Scientist: The target is TssJ, a type VI secretion system lipoprotein from Bartonella: MSVKSILLCTVLGLTSLTVTGCSPSQSIQALDKMGQIMKNPNTPVGQQTEVKPSTAQVIIYADSNANTSEYGDAPVDVWLFQLKDSDELNNVDYYSLSEDPKKALPSSYIRHITKQVNPGESAVITPFKFTDDTNFIGVVVAYGNLEKVTWKATEKVNPSGEQYKILIPVTRKGVSIQVHR

The starting design is a 65-residue minibinder: DEEFWKRIDELFDLLFGFIREVFPEDEEFDEDKLTPSQRRRFRSLQKRINQLMQDYNEYLEEQDQ

Co-folded model of the target and the binder:
């Protein structure tokens, strides 16, 4: 009796223990992962190198009547903010913000983009990355008449790890932010 | 609701997929730089988005009633 014959029977017995309807390939994959970890204990966990700034894809749509006056339908100017916090934007008056957004938002302002949107049309913003401090996005619409309209909105976001699809509907009643990932 | 989001999600992928194919990663989107064929494709996608968004805004107004 050779020692090789005994070892062969032992290996076959261990393989047979993976019986109850489970796929053998799943067990082999688990063992293969364990072997890689043991073989390369210094292999860096890729989470740090795979954690990227969040990104945003933004579509803005303005209703035909979103900014109507007696002279006709006007384009809307839309301001898109990256913010550290929402409190300043939620409490600011429009004219202070429009005069100097950095001064109006001294603690929360990071940056903004301005886009003009024609009535009944959509506009696209070039995809962008969030900063490490971008905890909110904010939108402001320069309505011709600010009374009785919701001219601003904010939405909480993660500065990293997300790929946001953001829809900004602009209606005659106001603006909102709809986030889809 | 879910149906609108599924259609909007598809249009996001089509539109921004088109933009990525036409413009290098660091280049700003510029409609004036499109060829006539690319402009027709962009306008076709934009028309679909405008109609879907019009329907969505009508839905939002109904929710306020």
């Amino acid at each position: 009796m050779s020692v090789k014959s005994i070892l062969l029977c032992t290996v076959l017995g261990l393989t047979s223990l993976t019986v109850t309807g489970c796929s053998p390939s799943q067990s082999i994959q688990a063992l293969d992962k364990m072997g890689q970890i043991m073989k390369n204990p210094n292999t860096p966990v890729g989470q740090q190198t795979e954690v990227k700034p969040s990104t945003a894809q933004v579509i803005i749509y303005a209703d035909s009547n979103a900014n109507t006056s007696e002279y006709g339908d006007a384009p809307v100017d839309v301001w898109l903010f990256q913010l550290k916090d929402s409190d300043e934007l939620n409490n600011v008056d429009y004219y202070s913000l429009s005069e100097d957004p950095k001064k109006a938002l001294p603690s929360s302002y990071i940056r903004h983009i301005t886009k003009q949107v024609n009535p009944g049309e959509s506009a696209v913003i070039t995809p962008f990355k969030f900063t490490d401090d971008t905890n909110f996005i904010g939108v402001v619409v320069a309505y011709g008449n600010l009374e009785k309209v919701t001219w601003k909105a904010t939405e909480k976001v993660n500065p990293s790890g997300e790929q946001y699809k953001i829809l900004i509907p602009v209606t005659r009643k106001g603006v909102s932010i709809q986030v889809h990932r | 609701d879910e149906e609108f989001w599924k259609r909007i999600d598809e249009l996001f992928d089509l539109l921004f997929g088109f933009i990525r194919e036409v413009f290098p990663e660091d280049e700003e989107f510029d409609e004036d730089k499109l060829t006539p064929s690319q402009r027709r494709r962009f306008r076709s996608l934009q028309k679909r988005i405008n109609q879907l968004m019009q329907d969505y805004n009508e839905y939002l107004e109904e929710q306020d009633q």

How does it sit?

Colleague: Its two helices lie across the target's strands. On helix 1, binder F12, L15 and F16 gather around target I59, while D9 and D13 form salt bridges with target K165. On helix 2, binder Q46 and N50 hydrogen-bond to target S122, and M53 rests against target Y61 and L167. All structures and binding outcomes here are computer predictions, not measurements.

Scientist: Does the N57L variant hold on to the target more tightly?

Colleague: The prediction says yes. Late in helix 2, the asparagine hydrogen-bonds to target D63. Leucine gives up that bond but lies against target Y61, D63 and T171. Covering the tyrosine ring is probably worth more than an exposed hydrogen bond. This becomes the baseline.

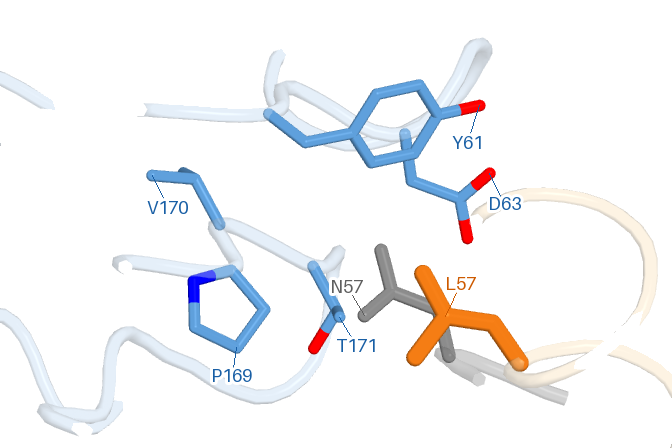
N57L beside target Y61, D63 and T171, with the old side chain gray, the new one orange and target residues blue. In every panel, a dashed line is a polar contact in that particular model; the text counts only contacts that most of the models share.

Scientist: Does M53F push affinity up or down?

Colleague: Far down, in the model. Both side chains touch target Y61 and L167 from helix 2. Elsewhere, binder Q54 gains a hydrogen bond to Y61, and binder F12 loses target I166. Perhaps a rigid ring fits poorly where methionine can bend, though the contacts hardly explain so large a drop. Methionine stays.

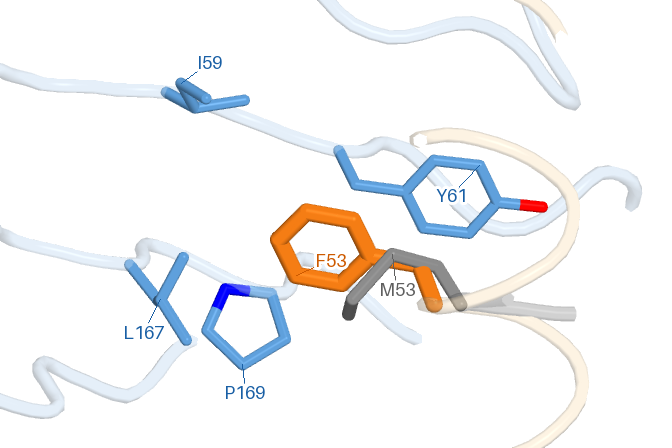
M53F with target I59, Y61, L167 and P169.

Scientist: How does I8M/D9S/N50D/Q54K compare with the baseline?

Colleague: It outperforms it in predicted affinity. On helix 1, S9 replaces the salt bridge to target K165 with a hydrogen bond and lets go of H180, while binder W5 shifts from target L167 and Q178 toward K165. On helix 2, D50 keeps the hydrogen bonds to target S122. M8 and K54, like their predecessors, only graze target L167 and Y61, respectively. No single edit can take the credit, and all four enter the baseline.

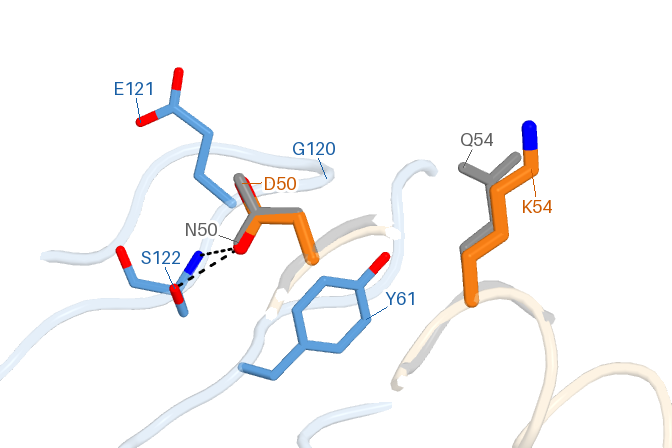
N50D and Q54K with target Y61, E121 and S122.

Scientist: What's the binding outcome of F4Y/L15V/F42E/L57R?

Colleague: A large predicted reduction. Y4 loses target L167, V15 loses I59, and E42 loses a faint touch on V124. R57 gains a salt bridge with target D63 but leaves Y61. The combined loss of nonpolar contact may outweigh the new charge pair, and the set is dropped.

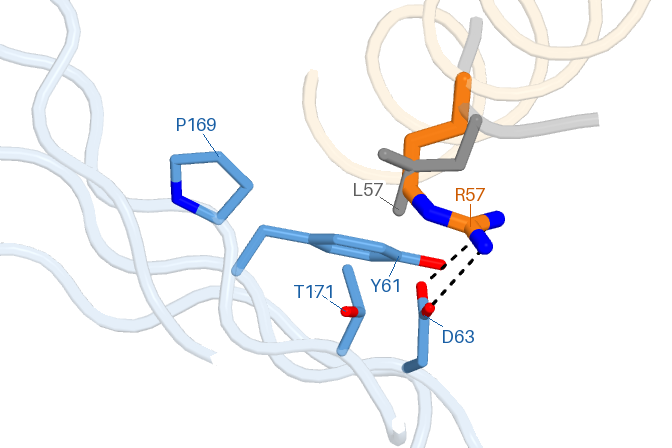
L57R with target Y61, D63, P169 and T171.

Scientist: Does L15A/F16M/E28I/L57E grip more tightly?

Colleague: Seemingly not; predicted binding is far weaker, and the model finds no reliable placement. The edits shrink L15 and remove the ring of F16, which both cover target I59 and V124, and put an acid where L57 meets target D63. Any of these could hurt. Binder E28, in the loop, only skims target T126 to begin with. The baseline stands.

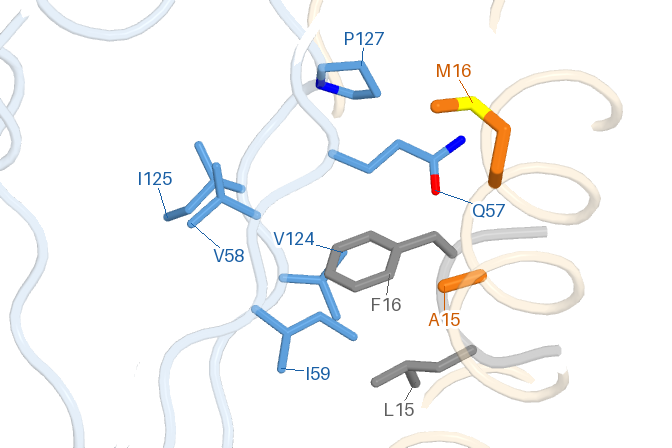
F16M and L15A with target Q57, I59, V124 and P127.

Scientist: Which way does S44E move affinity?

Colleague: Neither way, by the prediction. This helix 2 position makes no lasting target contact with either side chain, so the added charge likely has no partner. Serine stays.

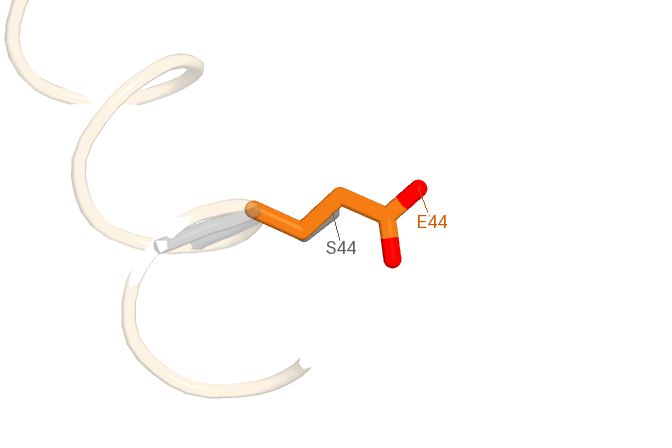
S44E, with no target residue near enough to draw.

Scientist: How does L15I measure up to the baseline?

Colleague: Its computed affinity matches closely. Isoleucine keeps target V124 but loses I59, while binder F42 settles against V124. That suggests the lost I59 contact alone doesn't explain the earlier drop with the L15V set. Leucine stays.

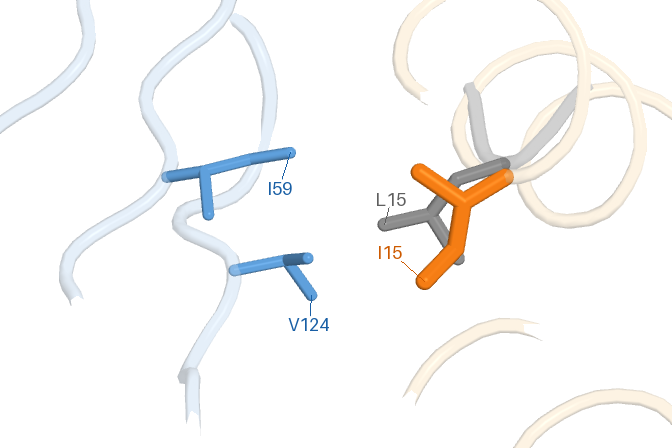
L15I with target I59 and V124.

Scientist: What comes of D50Q?

Colleague: No meaningful shift in predicted binding, so D50 remains. Glutamine still touches target Y61 and E121 and bonds to both the backbone and side chain of S122. Asparagine does too, so hydrogen bonding seems more relevant here than charge. Elsewhere, binder W5 regains target L167 and binder E61 pairs with target R172.

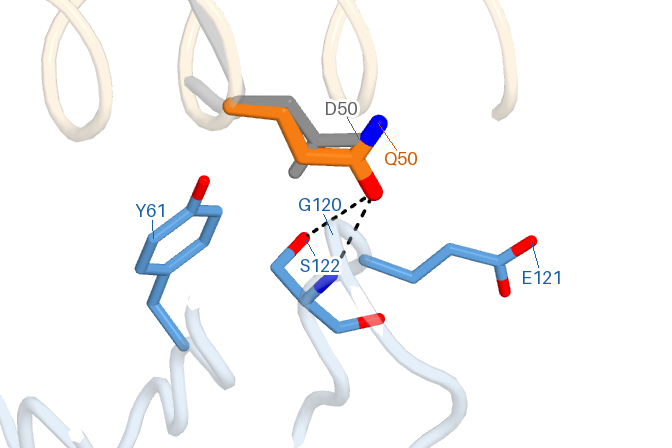
D50Q with target Y61, E121 and S122, the old binder laid onto the new pose.

Scientist: Does F42H tighten the hold?

Colleague: Seemingly not; the modelled grip stays similar. Phenylalanine only brushes target V124 from helix 2, and histidine has no stable contact, so there is probably little to lose. The same W5 and E61 contacts appear, again without a net gain. F42 stays.

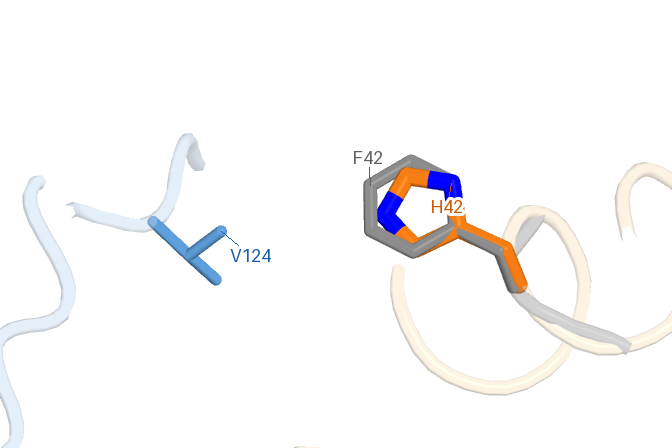
F42H with target V124.

Scientist: Is affinity up or down with F12Y?

Colleague: Neither, the model suggests. The ring still sits against target Q57, I59, K165 and I166. Tyrosine trades packing against L167 for hydrogen bonds to the backbone of I166 and L167. Those may just repay the cost of taking its hydroxyl out of water. Phenylalanine stays.

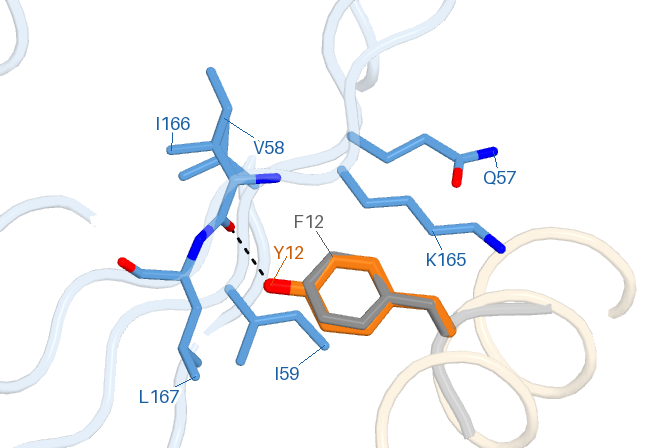
F12Y with target Q57, I59, K165, I166 and L167.

Scientist: Where does L14Q/L15I/P24G/K47R stand against the baseline?

Colleague: About level in predicted affinity, so it isn't adopted. Binder positions 14, 24 and 47 make no persistent target contact before or after. I15 again keeps target V124 and loses I59, with binder F42 closing on V124, much as with L15I alone.

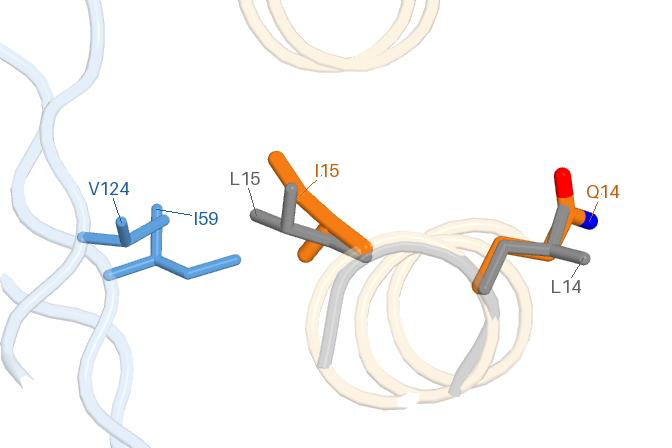
L15I and L14Q with target I59 and V124.

Scientist: What does I19L do to binding?

Colleague: Nothing appreciable is predicted. On helix 1, isoleucine rests on target V124, which leucine scarcely reaches. Binder L15 loses target I59, while binder F29 gains P127 and W5 regains L167, so the rearrangements may cancel. I19 stays.

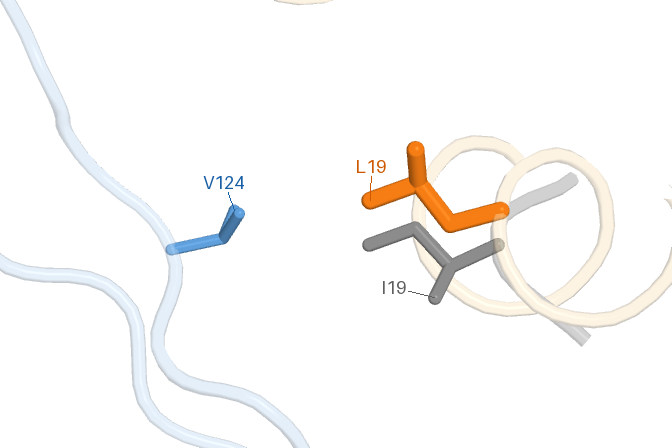
I19L with target V124.

Scientist: Does D13V hold the target more firmly?

Colleague: Seemingly not; the computed grip is about the same. Valine gives up the salt bridge to target K165, and binder S9 loses its hydrogen bond there too. These links appear dispensable, perhaps because water competes well for a surface lysine. The baseline keeps D13.

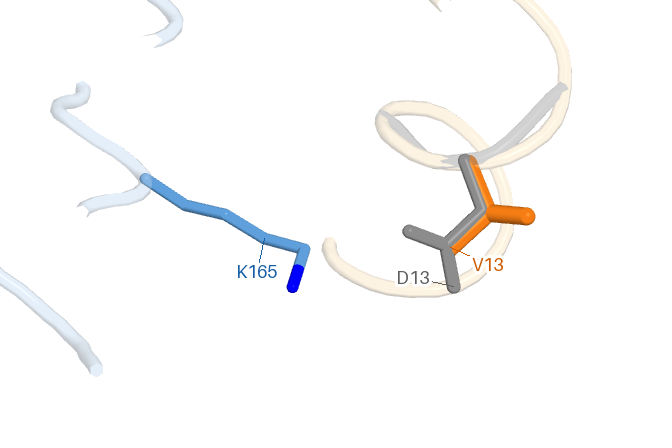
D13V with target K165.

Scientist: Does D64E raise or lower affinity?

Colleague: Neither, as modelled. At the end of helix 2, aspartate has no regular partner, while the longer glutamate reaches target K173. A salt bridge so near a chain end is probably too mobile to add much. D64 stays.

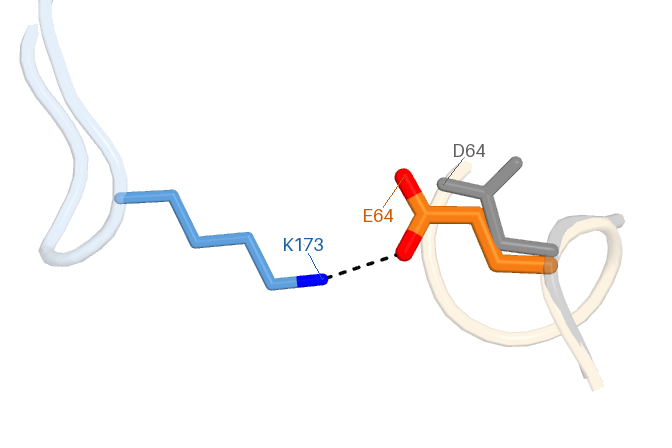
D64E with target K173.

Scientist: How does E2A/K6R/E28I/L60V compare with the baseline?

Colleague: It is a close match in predicted binding and isn't kept. Binder positions 2, 6 and 60 stay clear of the target, and 28 still only grazes target T126, so the interface is likely little disturbed.

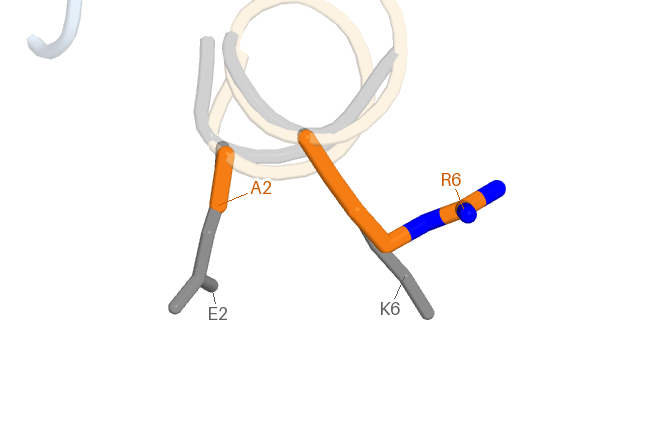
E2A and K6R, the old binder laid onto the new pose, with no target residue near enough to draw.

Scientist: What's the outcome of F12E/D13R/F16Y/M53K?

Colleague: A steep reduction in predicted binding, with no trustworthy pose to inspect. F12E and M53K put charges where nonpolar side chains meet target I59, Y61 and L167. D13R sets a positive charge by target K165, and F16Y adds a hydroxyl to the ring near V124 and P127. Burying charge is a plausible cause, but these edits can't be separated. None is kept.

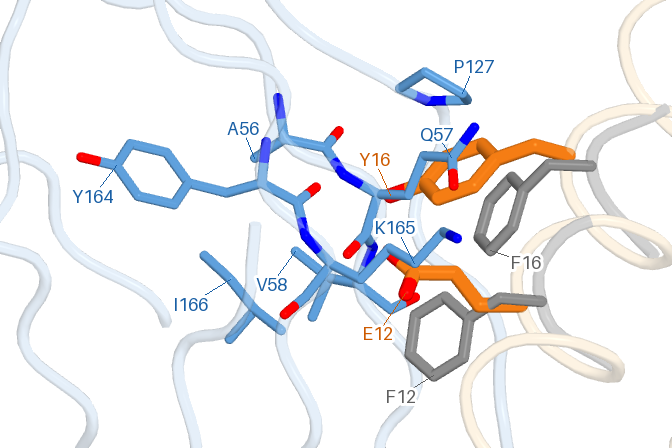
F16Y and F12E with target Q57, P127, K165 and I166, the variant laid onto the earlier design's pose.

Scientist: Does I19V strengthen the grip?

Colleague: Seemingly not; the predicted hold is similar. The smaller valine only skims target V124 and P127. As with leucine, looser contact here seems to cost little. Isoleucine stays.

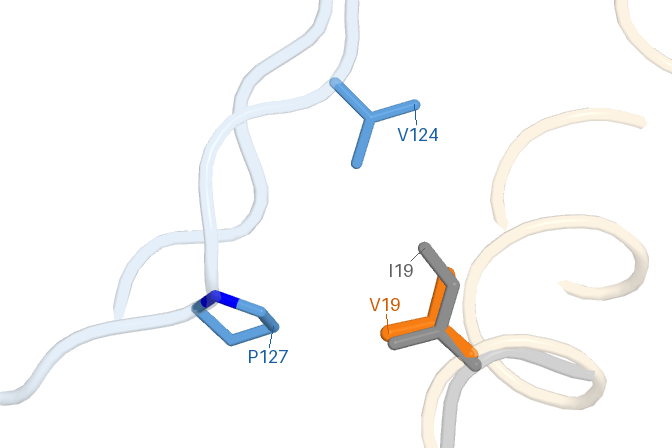
I19V with target V124 and P127.

Scientist: Does E28I alone send affinity up or down?

Colleague: In neither direction, by the model. Either side chain just brushes target T126 from the loop, so E28I is unlikely to explain the collapse of the set with L15A, F16M and L57E. Glutamate stays.

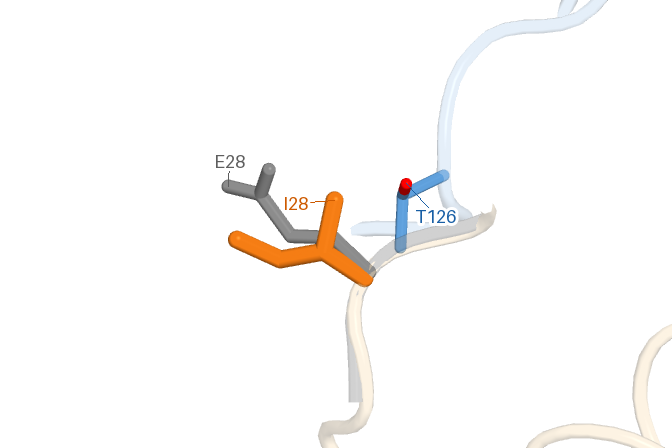
E28I with target T126.

Scientist: Which design is best overall?

Colleague: The one carrying I8M/D9S/N50D/Q54K/N57L, with a confidently modelled interface and far better predicted binding than the start: DEEFWKRMSELFDLLFGFIREVFPEDEEFDEDKLTPSQRRRFRSLQKRIDQLMKDYLEYLEEQDQ

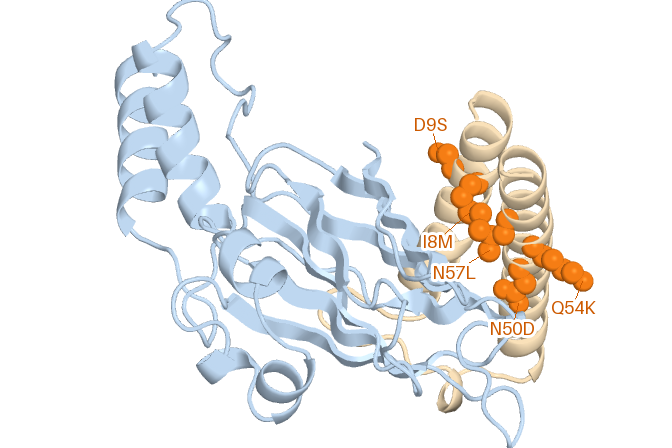
The final complex, with the target pale blue, the binder pale orange and side chains that differ from the start as orange spheres.

Scientist: What does this target want from a binder?

Colleague: The predictions favor nonpolar cover over target I59, Y61, V124 and L167. On helix 1, that means an aromatic ring at binder 12, either phenylalanine or tyrosine, and leucine or isoleucine at 15. F16 is worth keeping for its broad contact, though it is never edited alone. On helix 2, they favor flexible methionine over phenylalanine at 53, and leucine over asparagine at 57. Beside this patch, binder Q46 and an aspartate or glutamine at 50 supply hydrogen bonds to target S122, and the backbone of binder F29 bonds to target T126.

Binder positions 19, 28, 42 and 44 tolerate the single edits tried, and salt bridges from 13 or 64 make little predicted difference. Besides a ring at 53, the predictions argue against charges at 12, 53 or 57 and against shrinking 15, although those warnings all come from combined edits.